# Reading a nanobody interface, replacement by replacement

The starting design is a 117-residue nanobody with no confidently predicted pose on its target, a formamidopyrimidine-DNA glycosylase H2TH domain protein from Actinomycetes.

Target: MVAHLGPDLLGDDWNPHIAAGNLAANSQRPLGETLLDQKVMAGIGNVYCNELCFLSGHLPTTPVGMLADPLRLVMRAREMLWFNRSRLSRCTTGDTRPGRQLWVYGRAGQPCRRCGTLIEYDSTGRRVTYWCPSCQR

Starting design: QVQLQESGGGLVQAGGSLRLSCKASGISVSDSFMTWYRQAPGKERELVALIFSDDGTFTVDSVKGRFTISRDNVQNTVYLEMNNLKPEDTAVYYCNAILFYLPPDYWGQGTQVTVSS

A model of the two together, with the target as the first chain:
């Protein structure tokens, strides 16, 4: 039996070392593209991808080889999805109040919650991308 | 202010057991992703074990079956039970906490474990 998907973030086969190895395997690959790839690890959609890029301090276009600690990123991703598994509205900021729940996604033109720099976005690709140009590189 | 305080280290003979404790303040261990790392002399810090907020655990292969991570939410404390200790387990052991929504993670100051042959 050949498994084509990476470890499921919420599944019984979760293994952070395998997921981190998959994440880092192609050092030139953009971070956002790699996080969305279900063969790396299963369960990350575009909202979480953008939020995880923000929390990592990197742009979605930054090559994954620039990650100082892929293991921590995958562990953070698992905990984020677990926190949200039964929630109707996704919360990545720890603040569940309406309008306060996301760092960057859907927040173009609004101040970054960390530094006040306006959130930028790009809707020209296959999936919309949001980022803080001061917090992410 | 978040603080993590490790304790329970010491000198033990090979084959012995120790239980490390990590007492947290300023955060709840039940809401945190808690991890034990260790650093042996001349080596980089390495993951040993972790516990998710749902009590799911993972241990690295080199200690699998010998080390068990757990937590006590009432005492706000995480434990590492170490059995059948070997000289290669000699290291400073660090407790680490990650809140998925905060960029900095929190580290304790470490506790020394020395396993004599």
């Amino acid at each position: 039996m050949v498994a084509h998907l990476g470890p499921d973030l919420l599944g019984d086969d979760w293994n952070p070392h395998i997921a981190a190895g998959n994440l880092a395997a192609n050092s030139q690959r953009p971070l956002g593209e790699t996080l969305l790839d279900q063969k790396v690890m299963a369960g990350i959609g575009n909202v979480y991808c953008n939020e995880l890029c923000f929390l990592s301090g990197h742009l979605p276009t930054t090559p994954v080889g620039m990650l100082a600690d892929p293991l921590r990123l995958v562990m953070r991703a698992r905990e984020m999805l677990w926190f949200n598994r039964s929630r109707l509205s996704r919360c990545t900021t720890g603040d569940t109040r309406p309008g306060r729940q996301l760092w960057v996604y859907g927040r173009a033109g609004q101040p970054c919650r960390r530094c006040g720099t306006l959130i930028e976005y790009d809707s020209t690709g296959r999936r919309v991308t949001y980022w803080c140009p001061s917090c992410q590189r | 202010q978040v603080q993590l305080q490790e304790s329970g280290g010491g000198l033990v003979q090979a084959g012995g057991s120790l239980r490390l404790s990590c007492k947290a303040s300023g955060i709840s261990v039940s809401d945190s992703f808690m991890t034990w790392y260790r650093q042996a002399p001349g080596k980089e810090r390495e993951l040993v074990a972790l516990i998710f907020s749902d009590d799911g655990t993972f241990t690295v292969d080199s200690v699998k079956g010998r080390f068990t991570i757990s937590r006590d939410n009432v005492q706000n404390t995480v434990y590492l039970e170490m059995n059948n200790l070997k000289p290669e387990d000699t290291a400073v052991y660090y407790c680490n906490a990650i809140l998925f929504y905060l960029p900095p993670d929190y580290w304790g100051q470490g506790t020394q474990v020395t396993v004599s042959s």

All structures and binding effects here are computed, not measured. Numbering runs sequentially along each chain, without an antibody scheme, and CDR1 to CDR3 are the nanobody's binding loops. Each design changes the nanobody and is compared with the reference, the best design so far.

## Design 1

What does Pro104Glu do in CDR3?

Result: Predicted affinity is much higher, and this becomes the reference. A confident pose appears, with Glu104 forming a salt bridge to target Arg114. The charge pair may help settle the loop.

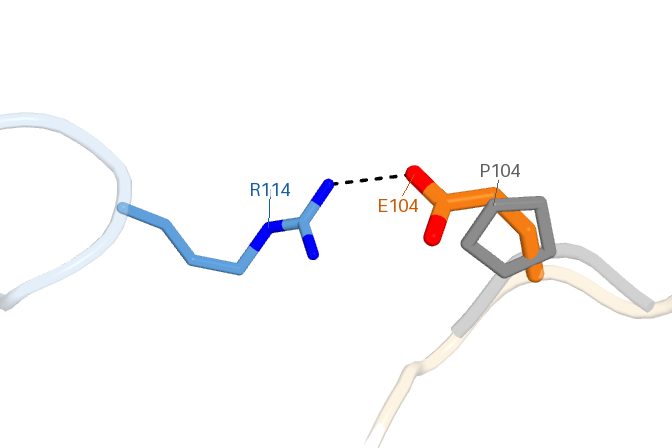
Pro104Glu beside target Arg114, with the old side chain gray, the new one orange and target residues blue. Here and below, any dashes link polar atoms that lie close in one sampled model; some don't hold up in repeat predictions, and the text doesn't count them.

## Design 2

How does Phe33Leu fare in CDR1?

Result: Computed binding goes up, and Leu33 is kept. Both side chains rest against target Met75 and Glu79, so the contacts leave the gain unexplained.

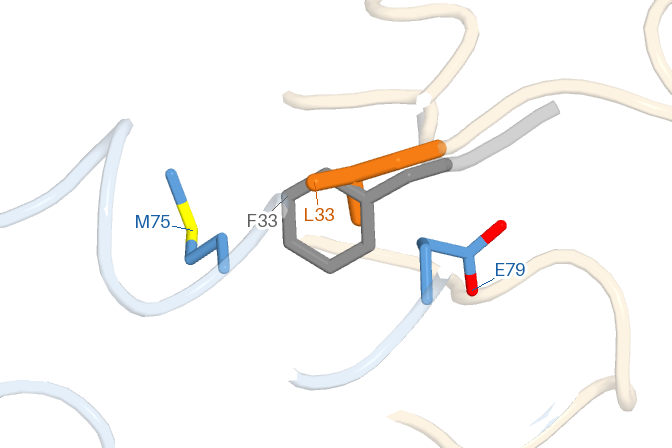
Phe33Leu with target Met75 and Glu79.

## Design 3

What follows from Ser53Ile in CDR2 with Pro103Asp in CDR3?

Result: The modelled interaction gets much weaker. Ile53 lies against target Glu79 and Trp82 but lacks serine's side-chain hydrogen bond to Glu79. Asp103 gives up proline's packing on target Leu55 and pairs with target Arg114, while binder Glu104 loses that salt bridge. Either replacement could be responsible.

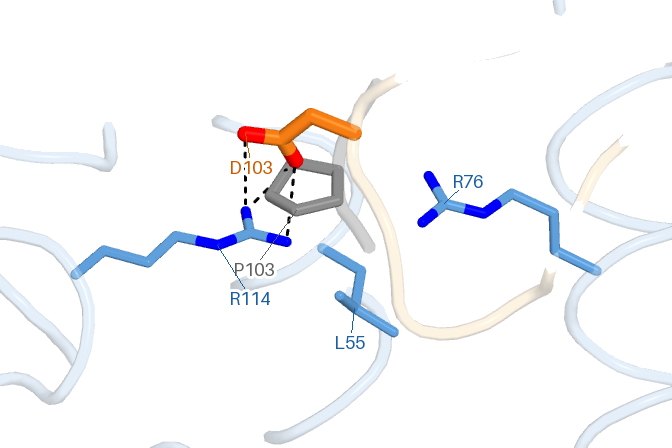
Pro103Asp with target Leu55, Arg76 and Arg114.

## Design 4

What happens with Asp105Lys in CDR3?

Result: Predicted affinity is lower. Aspartate forms a salt bridge with target Arg72, whereas lysine brings a like charge close to it, probably turning attraction into repulsion.

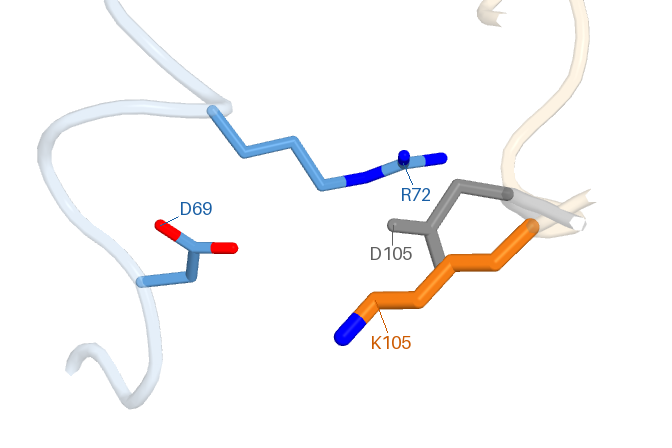
Asp105Lys with target Asp69 and Arg72.

## Design 5

How do Phe58Leu in CDR2 and Phe100Met in CDR3 fare together?

Result: The calculation strongly disfavors them. Leu58 keeps target Pro16 and His17 but loses Asn15. Met100 keeps target Met80 and Phe83 but loses Glu79, Thr92 and the backbone hydrogen bond to Arg76. Reduced packing at either position could explain the drop.

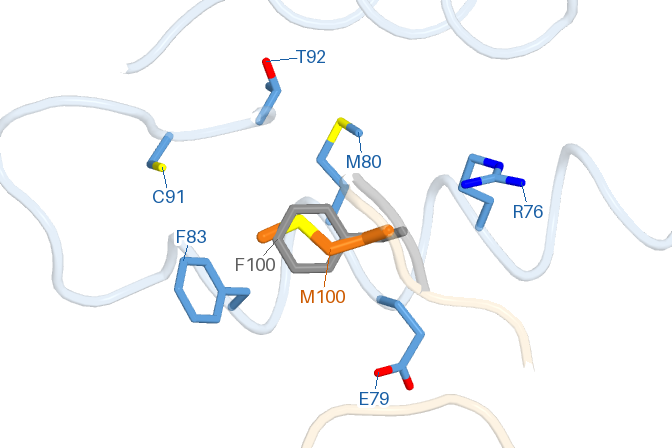
Phe100Met with target Arg76, Glu79, Met80, Phe83 and Thr92.

## Design 6

What is the effect of Phe52Glu in CDR2?

Result: Computed binding goes down sharply. Phenylalanine lies against target Trp14, Arg78 and Glu79. Glutamate pairs with Arg78 but loses Trp14 and approaches the negative Glu79, while binder Phe58 leaves target Asn15. The salt bridge apparently cannot offset lost packing and repulsion.

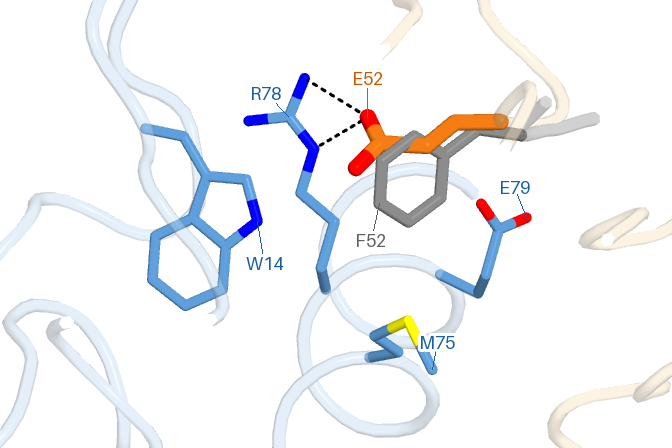
Phe52Glu with target Trp14, Arg78 and Glu79.

## Design 7

Does Asn96Gln in CDR3 matter?

Result: Predicted affinity is about the same, so the reference stands. Asparagine only grazes target Arg72, and the longer glutamine only grazes target Met75, suggesting a peripheral position.

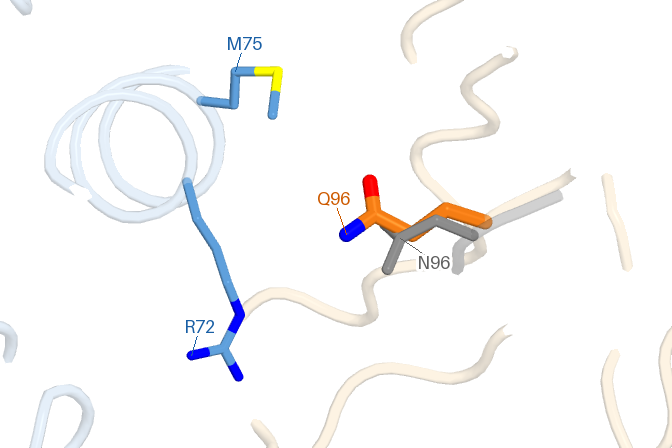
Asn96Gln with target Arg72 and Met75.

## Design 8

What does Tyr101Asp do in CDR3?

Result: The modelled interaction gets far weaker. Tyrosine rests on the target loop at Thr93 and Gly94, whereas aspartate leaves no confident pose. A short, charged side chain probably cannot replace the ring's broad surface.

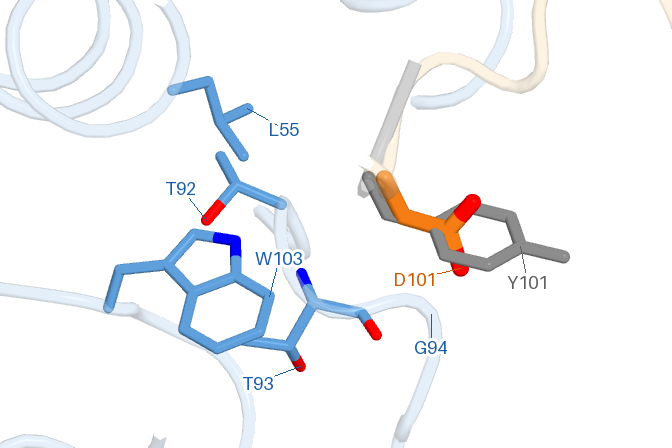
Tyr101Asp with target Thr92, Thr93 and Gly94.

## Design 9

What comes of Phe100Ile with Leu102Phe in CDR3?

Result: The pair is disfavored by the calculation. Both positions retain backbone hydrogen bonds to target Arg76, and Phe102 adds packing on target Trp103. However, Ile100 loses target Met80, Phe83 and Thr92, which may outweigh that addition.

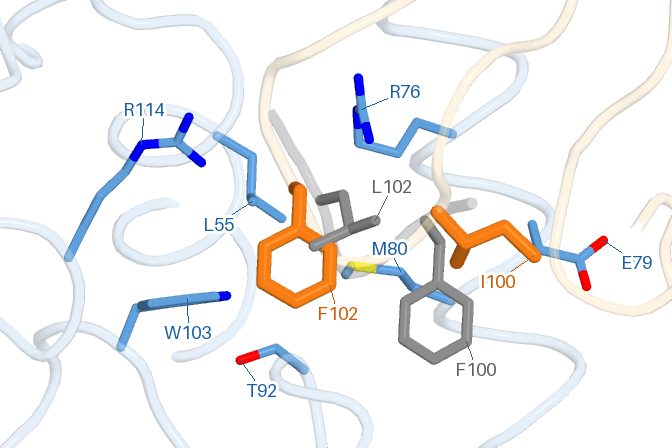
Phe100Ile and Leu102Phe with target Arg76, Glu79, Met80, Thr92 and Trp103.

## Design 10

How does Asp54Gly in CDR2 combine with Ile98Leu in CDR3?

Result: The modelled interaction gets stronger, making this the reference. Gly54 gives up a salt bridge to target Arg78 and most contact with Trp82, but removes a negative charge near target Glu79. Packing at binder position 98 shifts from target Arg72 to Arg76, and binder Pro103 gains a backbone hydrogen bond to Arg72. Less repulsion, a better-seated CDR3 or both may contribute.

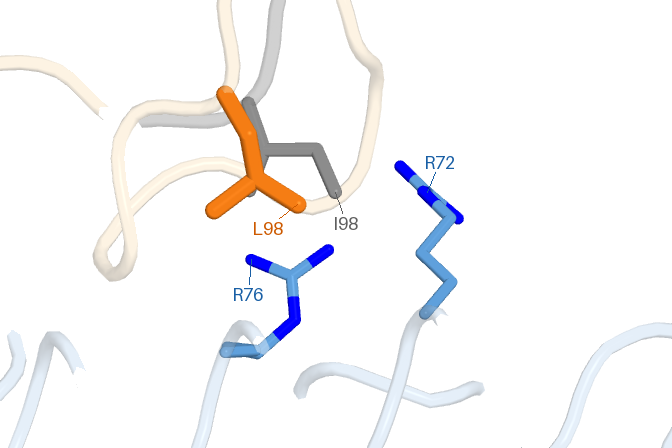
Ile98Leu with target Arg72 and Arg76.

## Design 11

What about Asp31Ile in CDR1?

Result: Computed binding is essentially unchanged, and Asp31 stays. Aspartate makes no lasting target contact, and isoleucine merely brushes target Glu79, probably burying little of its hydrophobic surface.

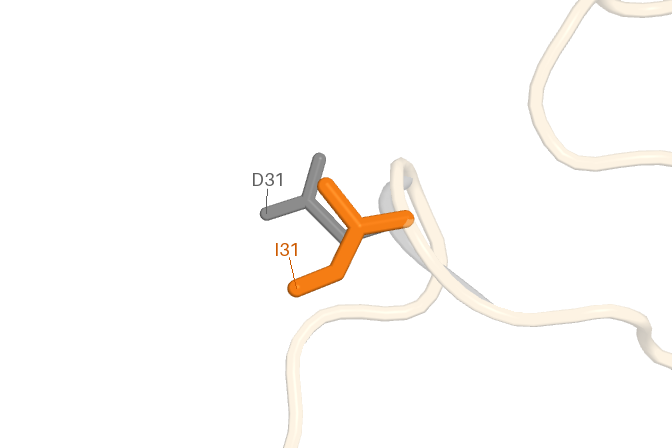
Asp31Ile, with no target residue near enough to draw.

## Design 12

What follows from Tyr101Arg with Pro103Ser in CDR3?

Result: Predicted affinity is lower. Arg101 keeps target Thr93 but loses Gly94. Ser103 trades proline's packing for hydrogen bonds to target Arg114 and the backbone of target Leu55. These bonds may not repay the lost ring contacts, though neither replacement is isolated.

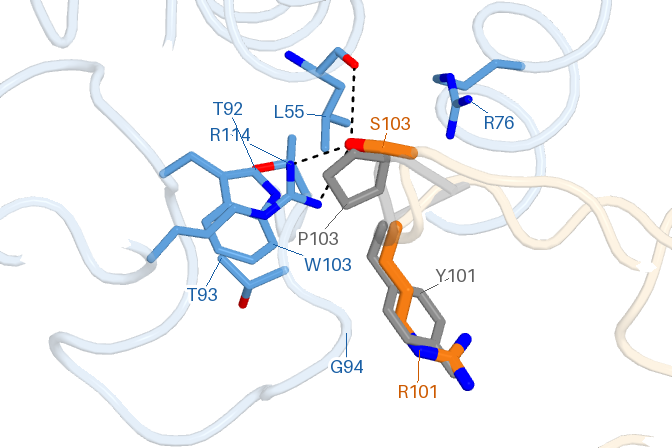
Tyr101Arg and Pro103Ser with target Leu55, Thr93, Gly94 and Arg114.

## Design 13

How does Phe100Glu fare in CDR3?

Result: Computed binding goes down steeply. Glutamate retains most contacts but loses target Thr92. Its charge probably suits neither the hydrophobic Met80 and Phe83 nor the acidic Glu79 of the target.

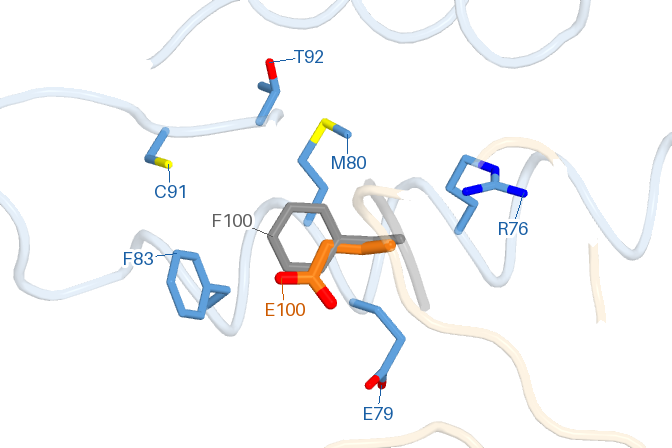
Phe100Glu with target Glu79, Met80, Phe83 and Thr92.

## Design 14

What does Phe100Ala do at the same position?

Result: It is heavily disfavored by the calculation. Alanine loses target Met80 and Thr92, and binder Pro103 loses its backbone hydrogen bond to target Arg72. No charge is introduced, so the ring's bulk itself seems to matter.

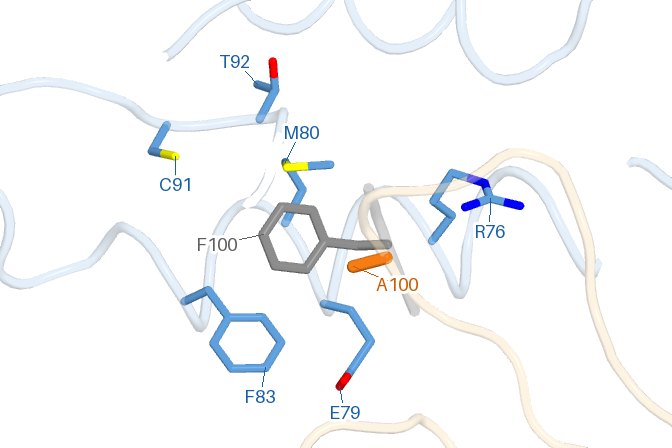
Phe100Ala with target Glu79, Met80, Phe83 and Thr92.

## Design 15

What happens with Ser32Ala in CDR1 and Asp55Gly in CDR2?

Result: Predicted affinity is higher, and both enter the reference. Position 32 skims target Glu79 before and after, and binder position 55 has no persistent contact. Framework residue Leu47 newly meets target His17, but the replaced residues' own contacts do not explain the gain.

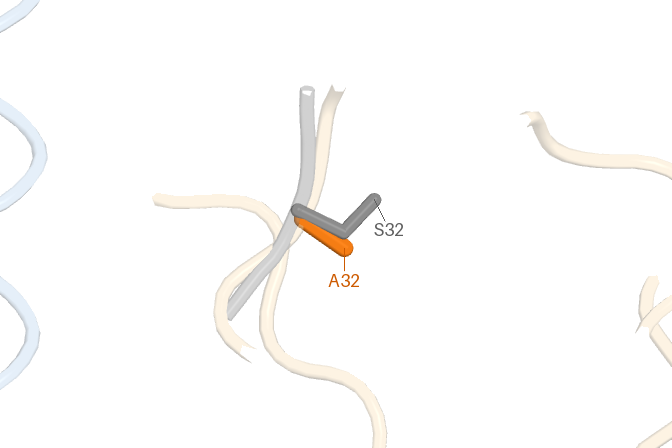
Ser32Ala, with no target residue close enough to show.

## Design 16

Does Asp105Glu in CDR3 make a difference?

Result: The modelled interaction holds about level, so Asp105 remains. Glutamate preserves the salt bridge to target Arg72 and adds packing there, but approaches the negative target Asp69. These effects may cancel.

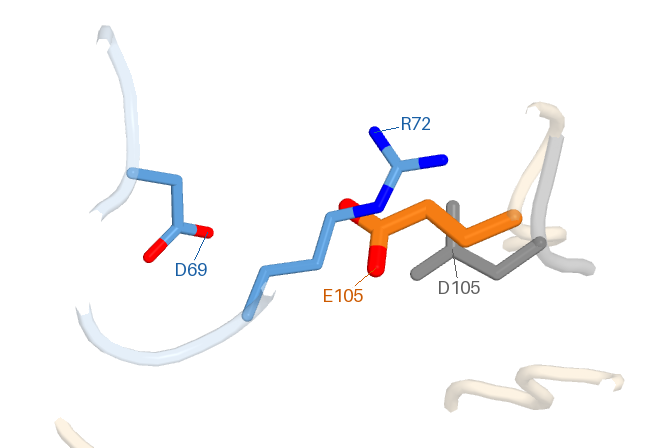
Asp105Glu with target Asp69 and Arg72.

## Design 17

How do Phe100Trp and Pro103Thr fare in CDR3?

Result: Computed binding goes down. Trp100 keeps phenylalanine's contacts and adds target Cys91. Thr103 still rests on target Leu55 and Arg114 but loses the backbone hydrogen bond to Arg76. That loss may matter, although a poor tryptophan fit cannot be excluded.

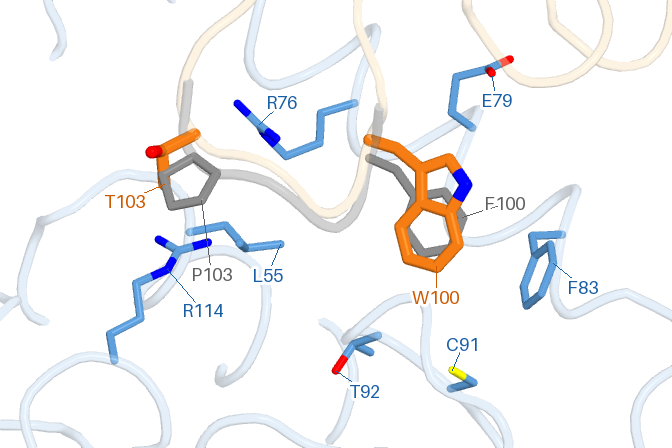
Phe100Trp and Pro103Thr with target Leu55, Arg76, Phe83, Cys91 and Arg114.

## What this target wants from a binder

Design 15 is the overall best, carrying Ser32Ala, Phe33Leu, Asp54Gly, Asp55Gly, Ile98Leu and Pro104Glu. It has a confident modelled interface and much higher predicted affinity than the start.

Final design: QVQLQESGGGLVQAGGSLRLSCKASGISVSDALMTWYRQAPGKERELVALIFSGGGTFTVDSVKGRFTISRDNVQNTVYLEMNNLKPEDTAVYYCNALLFYLPEDYWGQGTQVTVSS

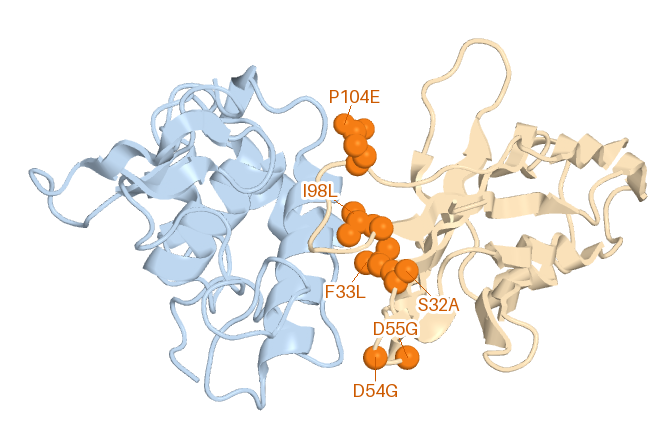
The final complex, with the target pale blue, the binder pale orange and side chains differing from the start as orange spheres.

The predictions favor a CDR3 with aromatic rings at Phe100, against target Glu79, Met80, Phe83 and Thr92, and at Tyr101, against target Thr93 and Gly94. The loop's backbone hydrogen-bonds to target Arg72 and Arg76, while binder Leu98 lies against both. Proline appears suitable at binder position 103, although it is never replaced alone.

They also favor an acid at position 105, facing target Arg72, and glutamate over proline at 104. The latter's early salt bridge to target Arg114 is not among the final contacts, so it may not be the whole explanation.

Outside CDR3, the calculation favors leucine at 33 against target Met75 and Glu79, and phenylalanine at 52 against target Trp14 and Arg78. Binder Ser53 hydrogen-bonds to target Glu79, while binder Phe58 and Leu47 meet the region around target His17, though none of these three is tested alone.

The predictions argue against a positive charge at 105, an acid at 52, 100 or 101, and a small side chain at 100. A new salt bridge is not enough where it costs aromatic packing and crowds a like charge.